A binder for this site on an AB hydrolase-1 domain-containing protein from Bacteroidota faced a mixed chemical problem. Greasy and aromatic side chains lay among lysines, a glutamate and neutral polar groups, so covering the oily parts meant living next to charges of both signs. The binder was a nanobody, mutated step by step. All the structures and binding effects here were computed, not measured.

The target sequence: MVIKEIKEKNSELDFKHLILIGHSNGGDMTVLFAQKYPDLVDKIISLDNRRMKIPRTIHPKIYSLRSMDQPADEGVLPTIEEQQKFEMTIIKLNNTIHNDMNDNGSRKQKREINNYILSFLNN

The starting nanobody: QVQLVESGGGLVQAGGSLRLSCAASGNLSSLIYIGWYRQTPGSQRELVATILIIAGDPAGNTNYVDSVKGRFTISGDNAKNTVYLQMSSLKPEDTAVYYCNLQQDPPGQPGRVSYWGQGTQVTVSS

Predicted structure:
């Protein structure tokens, strides 16, 4: 974790309000980090994590983009009721496969994903 | 300061159709969650369908409860800031007051704010 090095270089930064973004296994890592250190994290933006149960929490704020082709393991994604109760945002991308949710995606796919991420960040 | 105005309710025979409208106005965020709920006397409001709106565009992310899947369709019209619930193959058990709900996260603030319309009655006769 590079948080210690960032703190040493940027003493004015507020490390109690982290926003974590990760794709696939990186998304699972954001979930695990927030489970261990919930008071440090304001938002999680998970791009198609499949293994770790997405936190059912109002804080940190939970956003996830899902591919069309790779389902998450049982229990990872919240039900509609859980999404309502915990104010979670789960968005399925109808034309994007798991392996396109990175720098290798088309220009249009990258624009769509970036627009969602910007909206989540600005909330 | 968000206002919601529902319309389109009424009396309809079983098997018929109605289209509910929810017009939103006021200070709308770039990311808003619009849903239809319904309520019968003596019961809590229950979710029917939701749609996500991003920067005025319907994201195509709609969700339905099982009891209305295949019969109800939620959609949006960005030009009119309006969300619709198209109800088809209506059943007497769909009789309820239908409420539009809008939720959004105010910029730069934690939490989610929820706004409700006044409701519109749907009555399905057998």
């Amino acid at each position: 974790m590079v948080i210690k090095e960032i703190k040493e270089k940027n003493s004015e930064l507020d490390f109690k309000h982290l926003i974590l973004i990760g794709h696939s296994n990186g998304g699972d890592m954001t979930v695990l980090f927030a489970q261990k250190y919930p008071d440090l994290v304001d938002k999680i933006i998970s791009l198609d994590n499949r293994r770790m149960k997405i936190p059912r929490t109002i804080h940190p704020k939970i956003y996830s983009l899902r591919s069309m082709d790779q389902p998450a393991d049982e229990g990872v994604l919240p039900t509609i009721e859980e999404q309502q109760k915990f104010e979670m945002t789960i968005i399925k991308l109808n034309n994007t496969i798991h392996n396109d949710m990175n720098d290798n995606g088309s220009r249009k796919q990258k624009r769509e994903i970036n627009n969602y991420i910007l909206s989540f960040l600005n909330n | 300061q968000v206002q919601l105005v529902e319309s389109g309710g009424g009396l309809v025979q079983a098997g018929g159709s109605l289209r509910l409208s929810c017009a939103a106005s006021g200070n709308l965020s770039s990311l808003i969650y619009i849903g239809w709920y319904r309520q019968t006397p003596g019961s809590q409001r229950e979710l029917v369908a939701t749609i996500l709106i991003i920067a005025g565009d319907p994201a195509g992310n709609t969700n339905y409860v099982d009891s209305v899947k295949g019969r109800f369709t939620i959609s949006g019209d960005n030009a009119k800031n309006t969300v619709y619930l198209q109800m088809s193959s209506l059943k007497p058990e769909d009789t309820a007051v239908y409420y539009c709900n809008l939720q959004q996260d105010p910029p730069g603030q934690p939490g989610r704010v929820s706004y409700w319309g006044q409701g519109t009655q749907v009555t399905v006769s057998s």

Residues are numbered sequentially along each chain, without an antibody numbering scheme, and all mutations were in the binder.

Introducing R112K into the starting binder lowered its predicted affinity for the target. Arg112, in CDR3, had rested against the target's Glu87 and hydrogen-bonded to its backbone, despite the like charge of target Lys61 nearby. With lysine, no reliable pose emerged. Since the charge was unchanged, arginine's broad, hydrogen-bonding tip probably mattered. The start remained the running best.

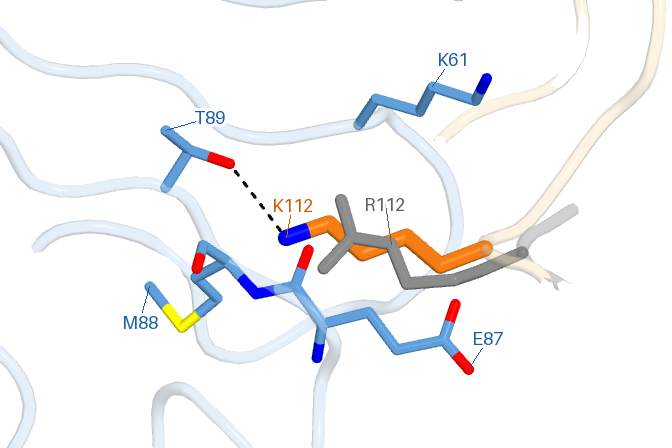
R112K near target Lys61, Glu87, Met88 and Thr89, with the old side chain gray, the new one orange and target residues blue. The close-ups each come from a single predicted structure, whose polar contacts are dashed; only those that persist from model to model count as bonds in the text.

When D57I was introduced into the running best, modelled binding was weakened. Asp57, in CDR2, had made no lasting contact with the target, yet the isoleucine variant could not be placed with confidence. The contacts did not explain this loss, and the mutation was set aside.

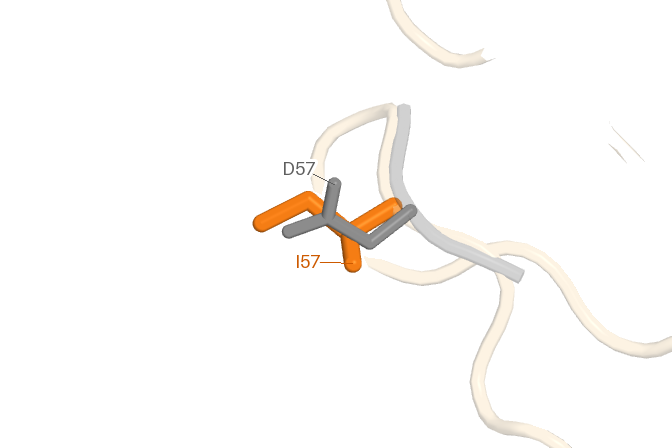
D57I, with no target residue close enough to draw.

With G111R, predicted binding went up. Gly111, in CDR3, had only grazed the target's Glu87. Arginine formed a salt bridge with it and lay against target Ile58, while the binder's Arg112 gained a hydrogen bond from its own backbone to Glu87. A long side chain with a charged end seemed well suited to a hydrophobic residue beside an acid. This became the running best.

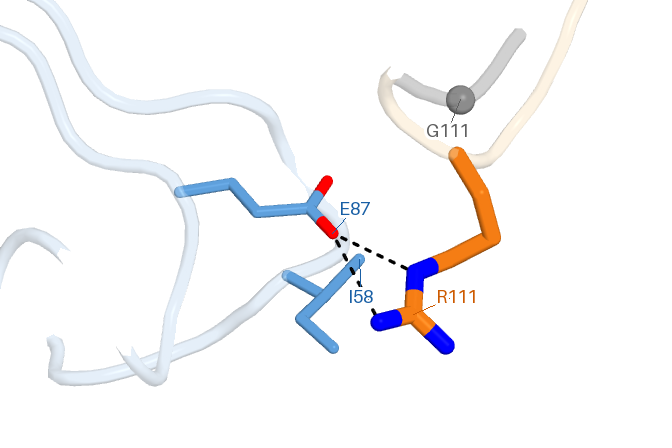
G111R beside target Ile58 and Glu87.

Introducing S30N left the predicted affinity about where it was. In CDR1, Ser30 had just brushed the target's Ser119, and asparagine reached it with a hydrogen bond. That bond may have done little more than replace one to water. The mutation was not kept.

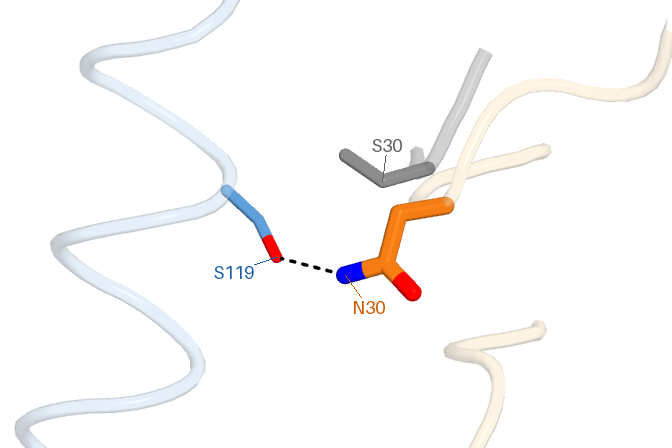
S30N beside target Ser119.

When D57I+D105N was introduced, computed binding improved. Ile57 now settled against the target's Asn115 and Tyr116. In CDR3, Asp105 had formed a salt bridge with target Lys61 and leaned on Asn123, but it had also sat near the like charge of Glu87. Neutral Asn105 gave up both the bridge and the repulsion, and only skimmed Lys61 and Asn123. Elsewhere, binder Leu31 gained packing on Ser119, and Arg111 on Glu87.

Both mutations were carried forward. D57I had hurt on its own in the starting binder, so its value apparently depended on Asn105, Arg111 or both.

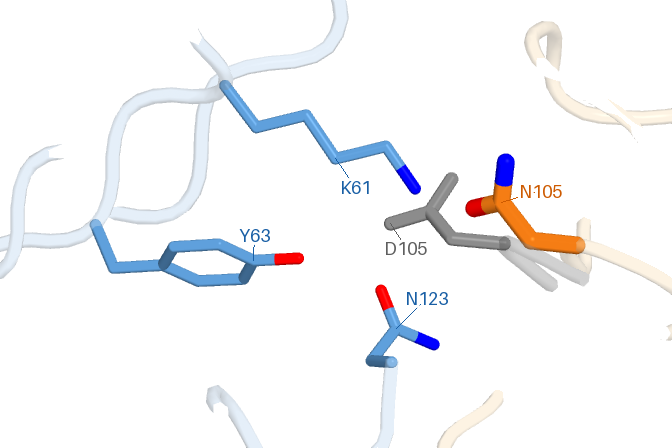
D105N with target Lys61, Tyr63 and Asn123.

With L52S+R111Y+R112F, predicted binding fell sharply, and the nanobody adopted a different pose. Ser52, in CDR2, lost leucine's contact with the target's Ile91. Both arginines had held target Glu87, and their replacements went elsewhere: Tyr111 lay against Ile90 and Lys92, and Phe112 made backbone hydrogen bonds with the same residues. These new contacts apparently could not replace the old ones, and the variant was dropped.

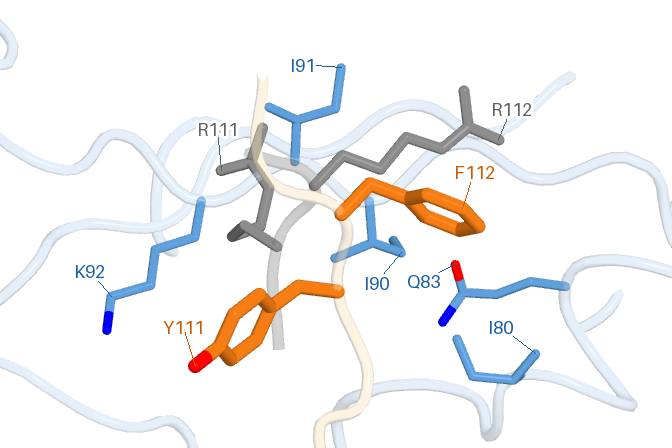
R112F and R111Y near target Ile80, Gln83, Ile90, Ile91 and Lys92, with the old binder laid onto the new pose.

Introducing R111P+R112T greatly lowered the predicted affinity and left no dependable pose. Neither replacement could supply a positive charge for the target's Glu87 or match arginine's reach, and proline may also have constrained the loop. The running best kept both arginines.

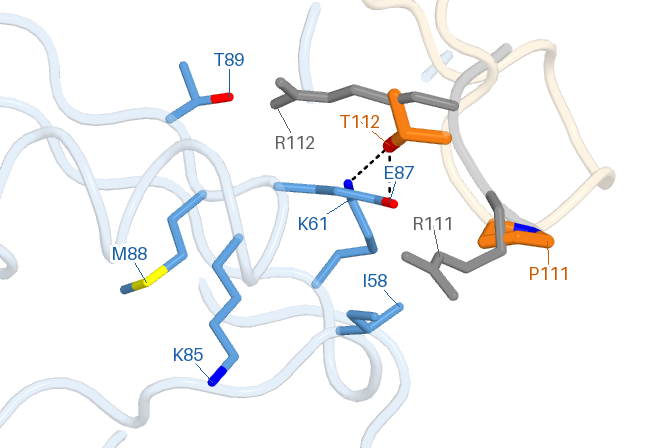
R112T and R111P near target Ile58, Lys61, Lys85, Glu87, Met88 and Thr89.

When L31Q+I54Y+R111H was introduced, modelled binding was essentially unchanged, although the pose shifted. Leu31 had covered the target's Ser119, Phe120 and Asn123, whereas Gln31 hydrogen-bonded to Thr89 and the backbone of Met88. In CDR2, Ile54 had touched only target Tyr116. Tyr54 spread across Thr89, Ile91, Tyr116 and Phe120 and hydrogen-bonded to Ser119 and Asn123. His111 had no stable contact.

The tyrosine may have compensated for the lost salt bridge by taking over Leu31's patch, but it was never tested alone. None of these mutations was kept.

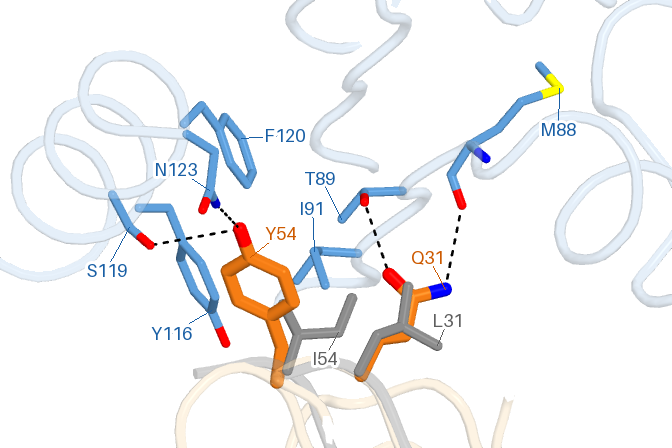
I54Y and L31Q with target Met88, Thr89, Ile91, Tyr116, Ser119, Phe120 and Asn123, with the old binder laid onto the new pose.

With L31F+I57E+R112I, predicted binding dropped steeply, and no convincing pose was found. The variant put a bulkier ring where Leu31 had fitted, a charge where Ile57 had met the target's Asn115 and Tyr116, and a nonpolar side chain in place of Arg112. Any of these could have contributed, and all were discarded.

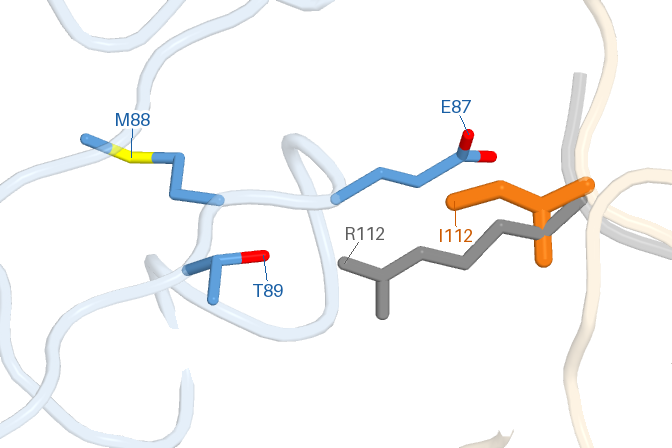
R112I near target Glu87, Met88 and Thr89, with the variant laid onto the earlier design's pose.

Introducing L52F+I57L+R111Y lowered the expected affinity. Phe52 kept the contact with target Ile91 and added Thr89, and Leu57 kept isoleucine's partners. Tyr111 still touched target Ile58 but had no salt bridge to Glu87. The binder's framework Asn61 also lost a hydrogen bond to the backbone of Ile90, and Leu31 lost Ser119. The missing salt bridge was a plausible cause, though not an isolated one. The running best stood.

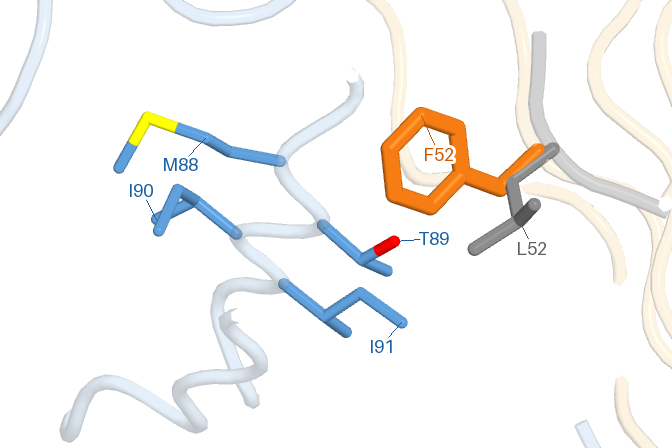
L52F with target Met88, Thr89, Ile90 and Ile91.

When I34V+A55R+P106V was introduced, predicted binding improved. These positions, in CDR1, CDR2 and CDR3 respectively, made no persistent target contact before or after. The gains appeared elsewhere, as the binder's Tyr33 and Asn105 each formed a hydrogen bond to target Asn123. The loops may have settled differently, but no single mutation could be credited. All three entered the running best.

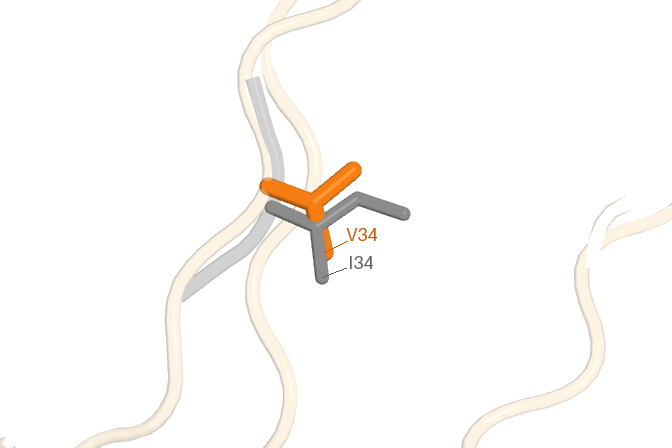
I34V, with no target residue close enough to draw.

With S30N+I32V, computed binding stayed put. Asn30 again found a hydrogen bond to the target's Ser119, where Ser30 had no regular contact, but the neighboring Leu31 lost its packing on that same residue. Position 32, also in CDR1, stayed off the interface. The pair was not adopted.

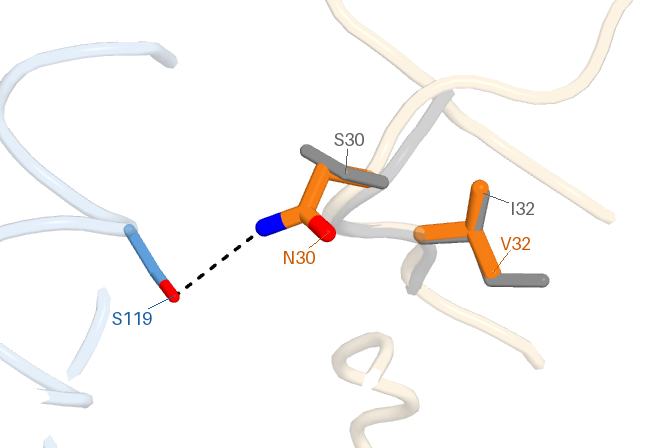
S30N and I32V, with target Ser119.

Introducing L31V+G56I cut the predicted affinity severely. The shorter Val31 no longer held the target's Ser119, Phe120 or Asn123, and binder Tyr33 lost its hold on Thr89 and Asn123. In CDR2, Ile56 reached target Asn115, which glycine had not, and binder Leu47 and Gln103 picked up Ile80 and Gln84. These gains seemed too small to offset the loosening of CDR1, which either mutation might have caused. Neither was kept.

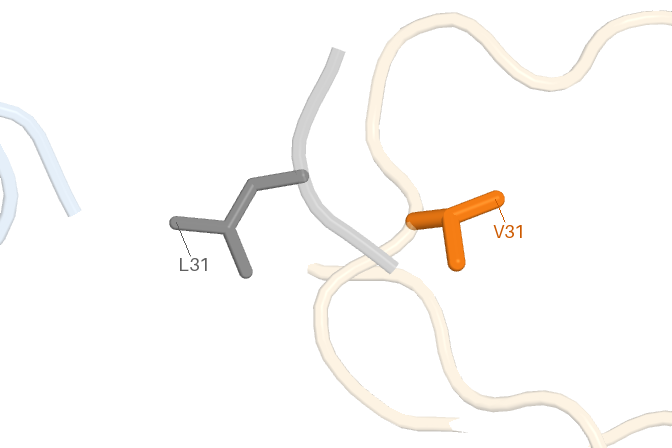
L31V, with the old binder laid onto the new pose and no target residue close enough to draw.

When T50S+L52Y was introduced, modelled binding was weakened. Ser50 lost threonine's faint touch on the target's Gln84. Tyr52 kept Ile91, added Thr89 and hydrogen-bonded to the backbone of Met88. Meanwhile, binder Tyr33 left Thr89 and packed on Gln84, and Leu31 lost Ser119. The new ring may have displaced a useful neighbor, and the running best was unchanged.

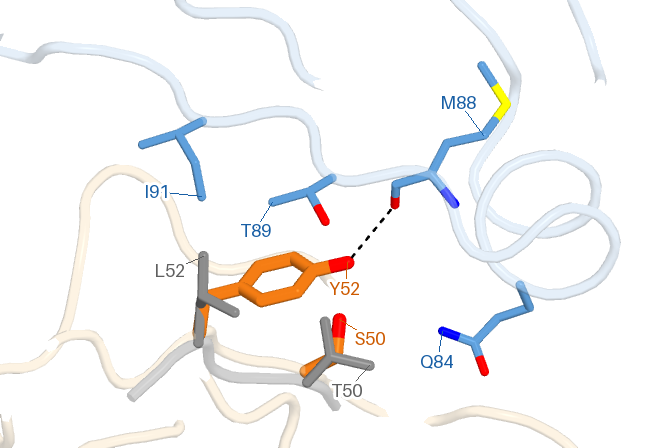
L52Y and T50S with target Gln84, Met88, Thr89 and Ile91.

With I32V alone, predicted binding held steady. Neither side chain made lasting contact with the target, consistent with a position that tolerated a small trim. The mutation was not carried forward.

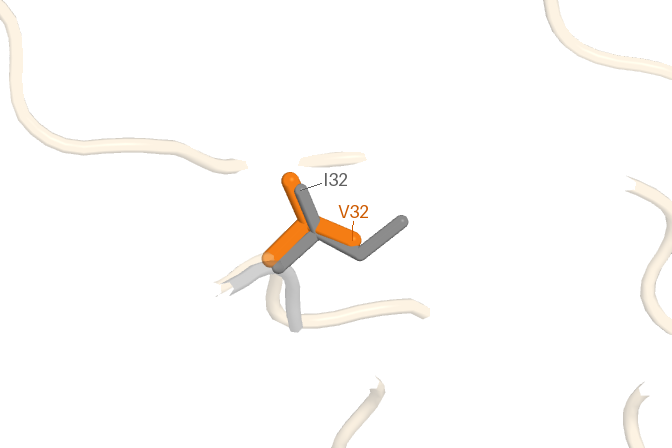
I32V, with no target residue close enough to draw.

The best design overall carried I34V+A55R+D57I+D105N+P106V+G111R. It was predicted to bind far better than the start, with a confidently modelled interface.

Its sequence: QVQLVESGGGLVQAGGSLRLSCAASGNLSSLIYVGWYRQTPGSQRELVATILIIRGIPAGNTNYVDSVKGRFTISGDNAKNTVYLQMSSLKPEDTAVYYCNLQQNVPGQPRRVSYWGQGTQVTVSS

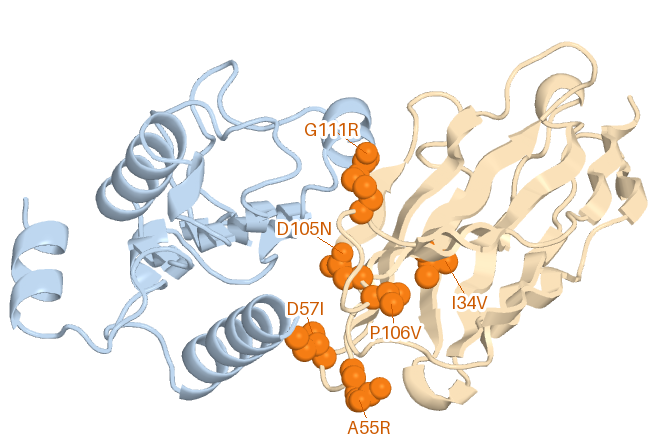
The final complex, with the target pale blue, the binder pale orange and side chains that differ from the start as orange spheres.

The predictions favored a pair of CDR3 arginines at the target's Glu87, with Arg111 supplying a salt bridge and packing on Ile58, and Arg112 holding the backbone. Even lysine was a poor substitute at 112, and losing Arg111 was tolerated only in a different pose. Nearby, neutral Asn105 was favored in combination with Ile57.

Across the rest of the site, the models favored medium-sized aliphatic side chains: binder Leu31 on target Phe120, Leu52 on Ile91, and Ile54 and Ile57 on Tyr116. Hydrogen bonds completed the interface, from binder Tyr33 to Thr89 and Asn123, Tyr37 to Gln84, and Asn61 to the backbone of Ile90 and Lys92.

The predictions argued against replacing Arg112 or pulling Tyr33 off Thr89. More tentatively, since these changes came with others, they disfavored valine or phenylalanine at 31 and serine or an aromatic ring at 52. An extra hydrogen bond at position 30 brought no predicted gain, so preserving the central contacts appeared to matter more than adding one at the edge.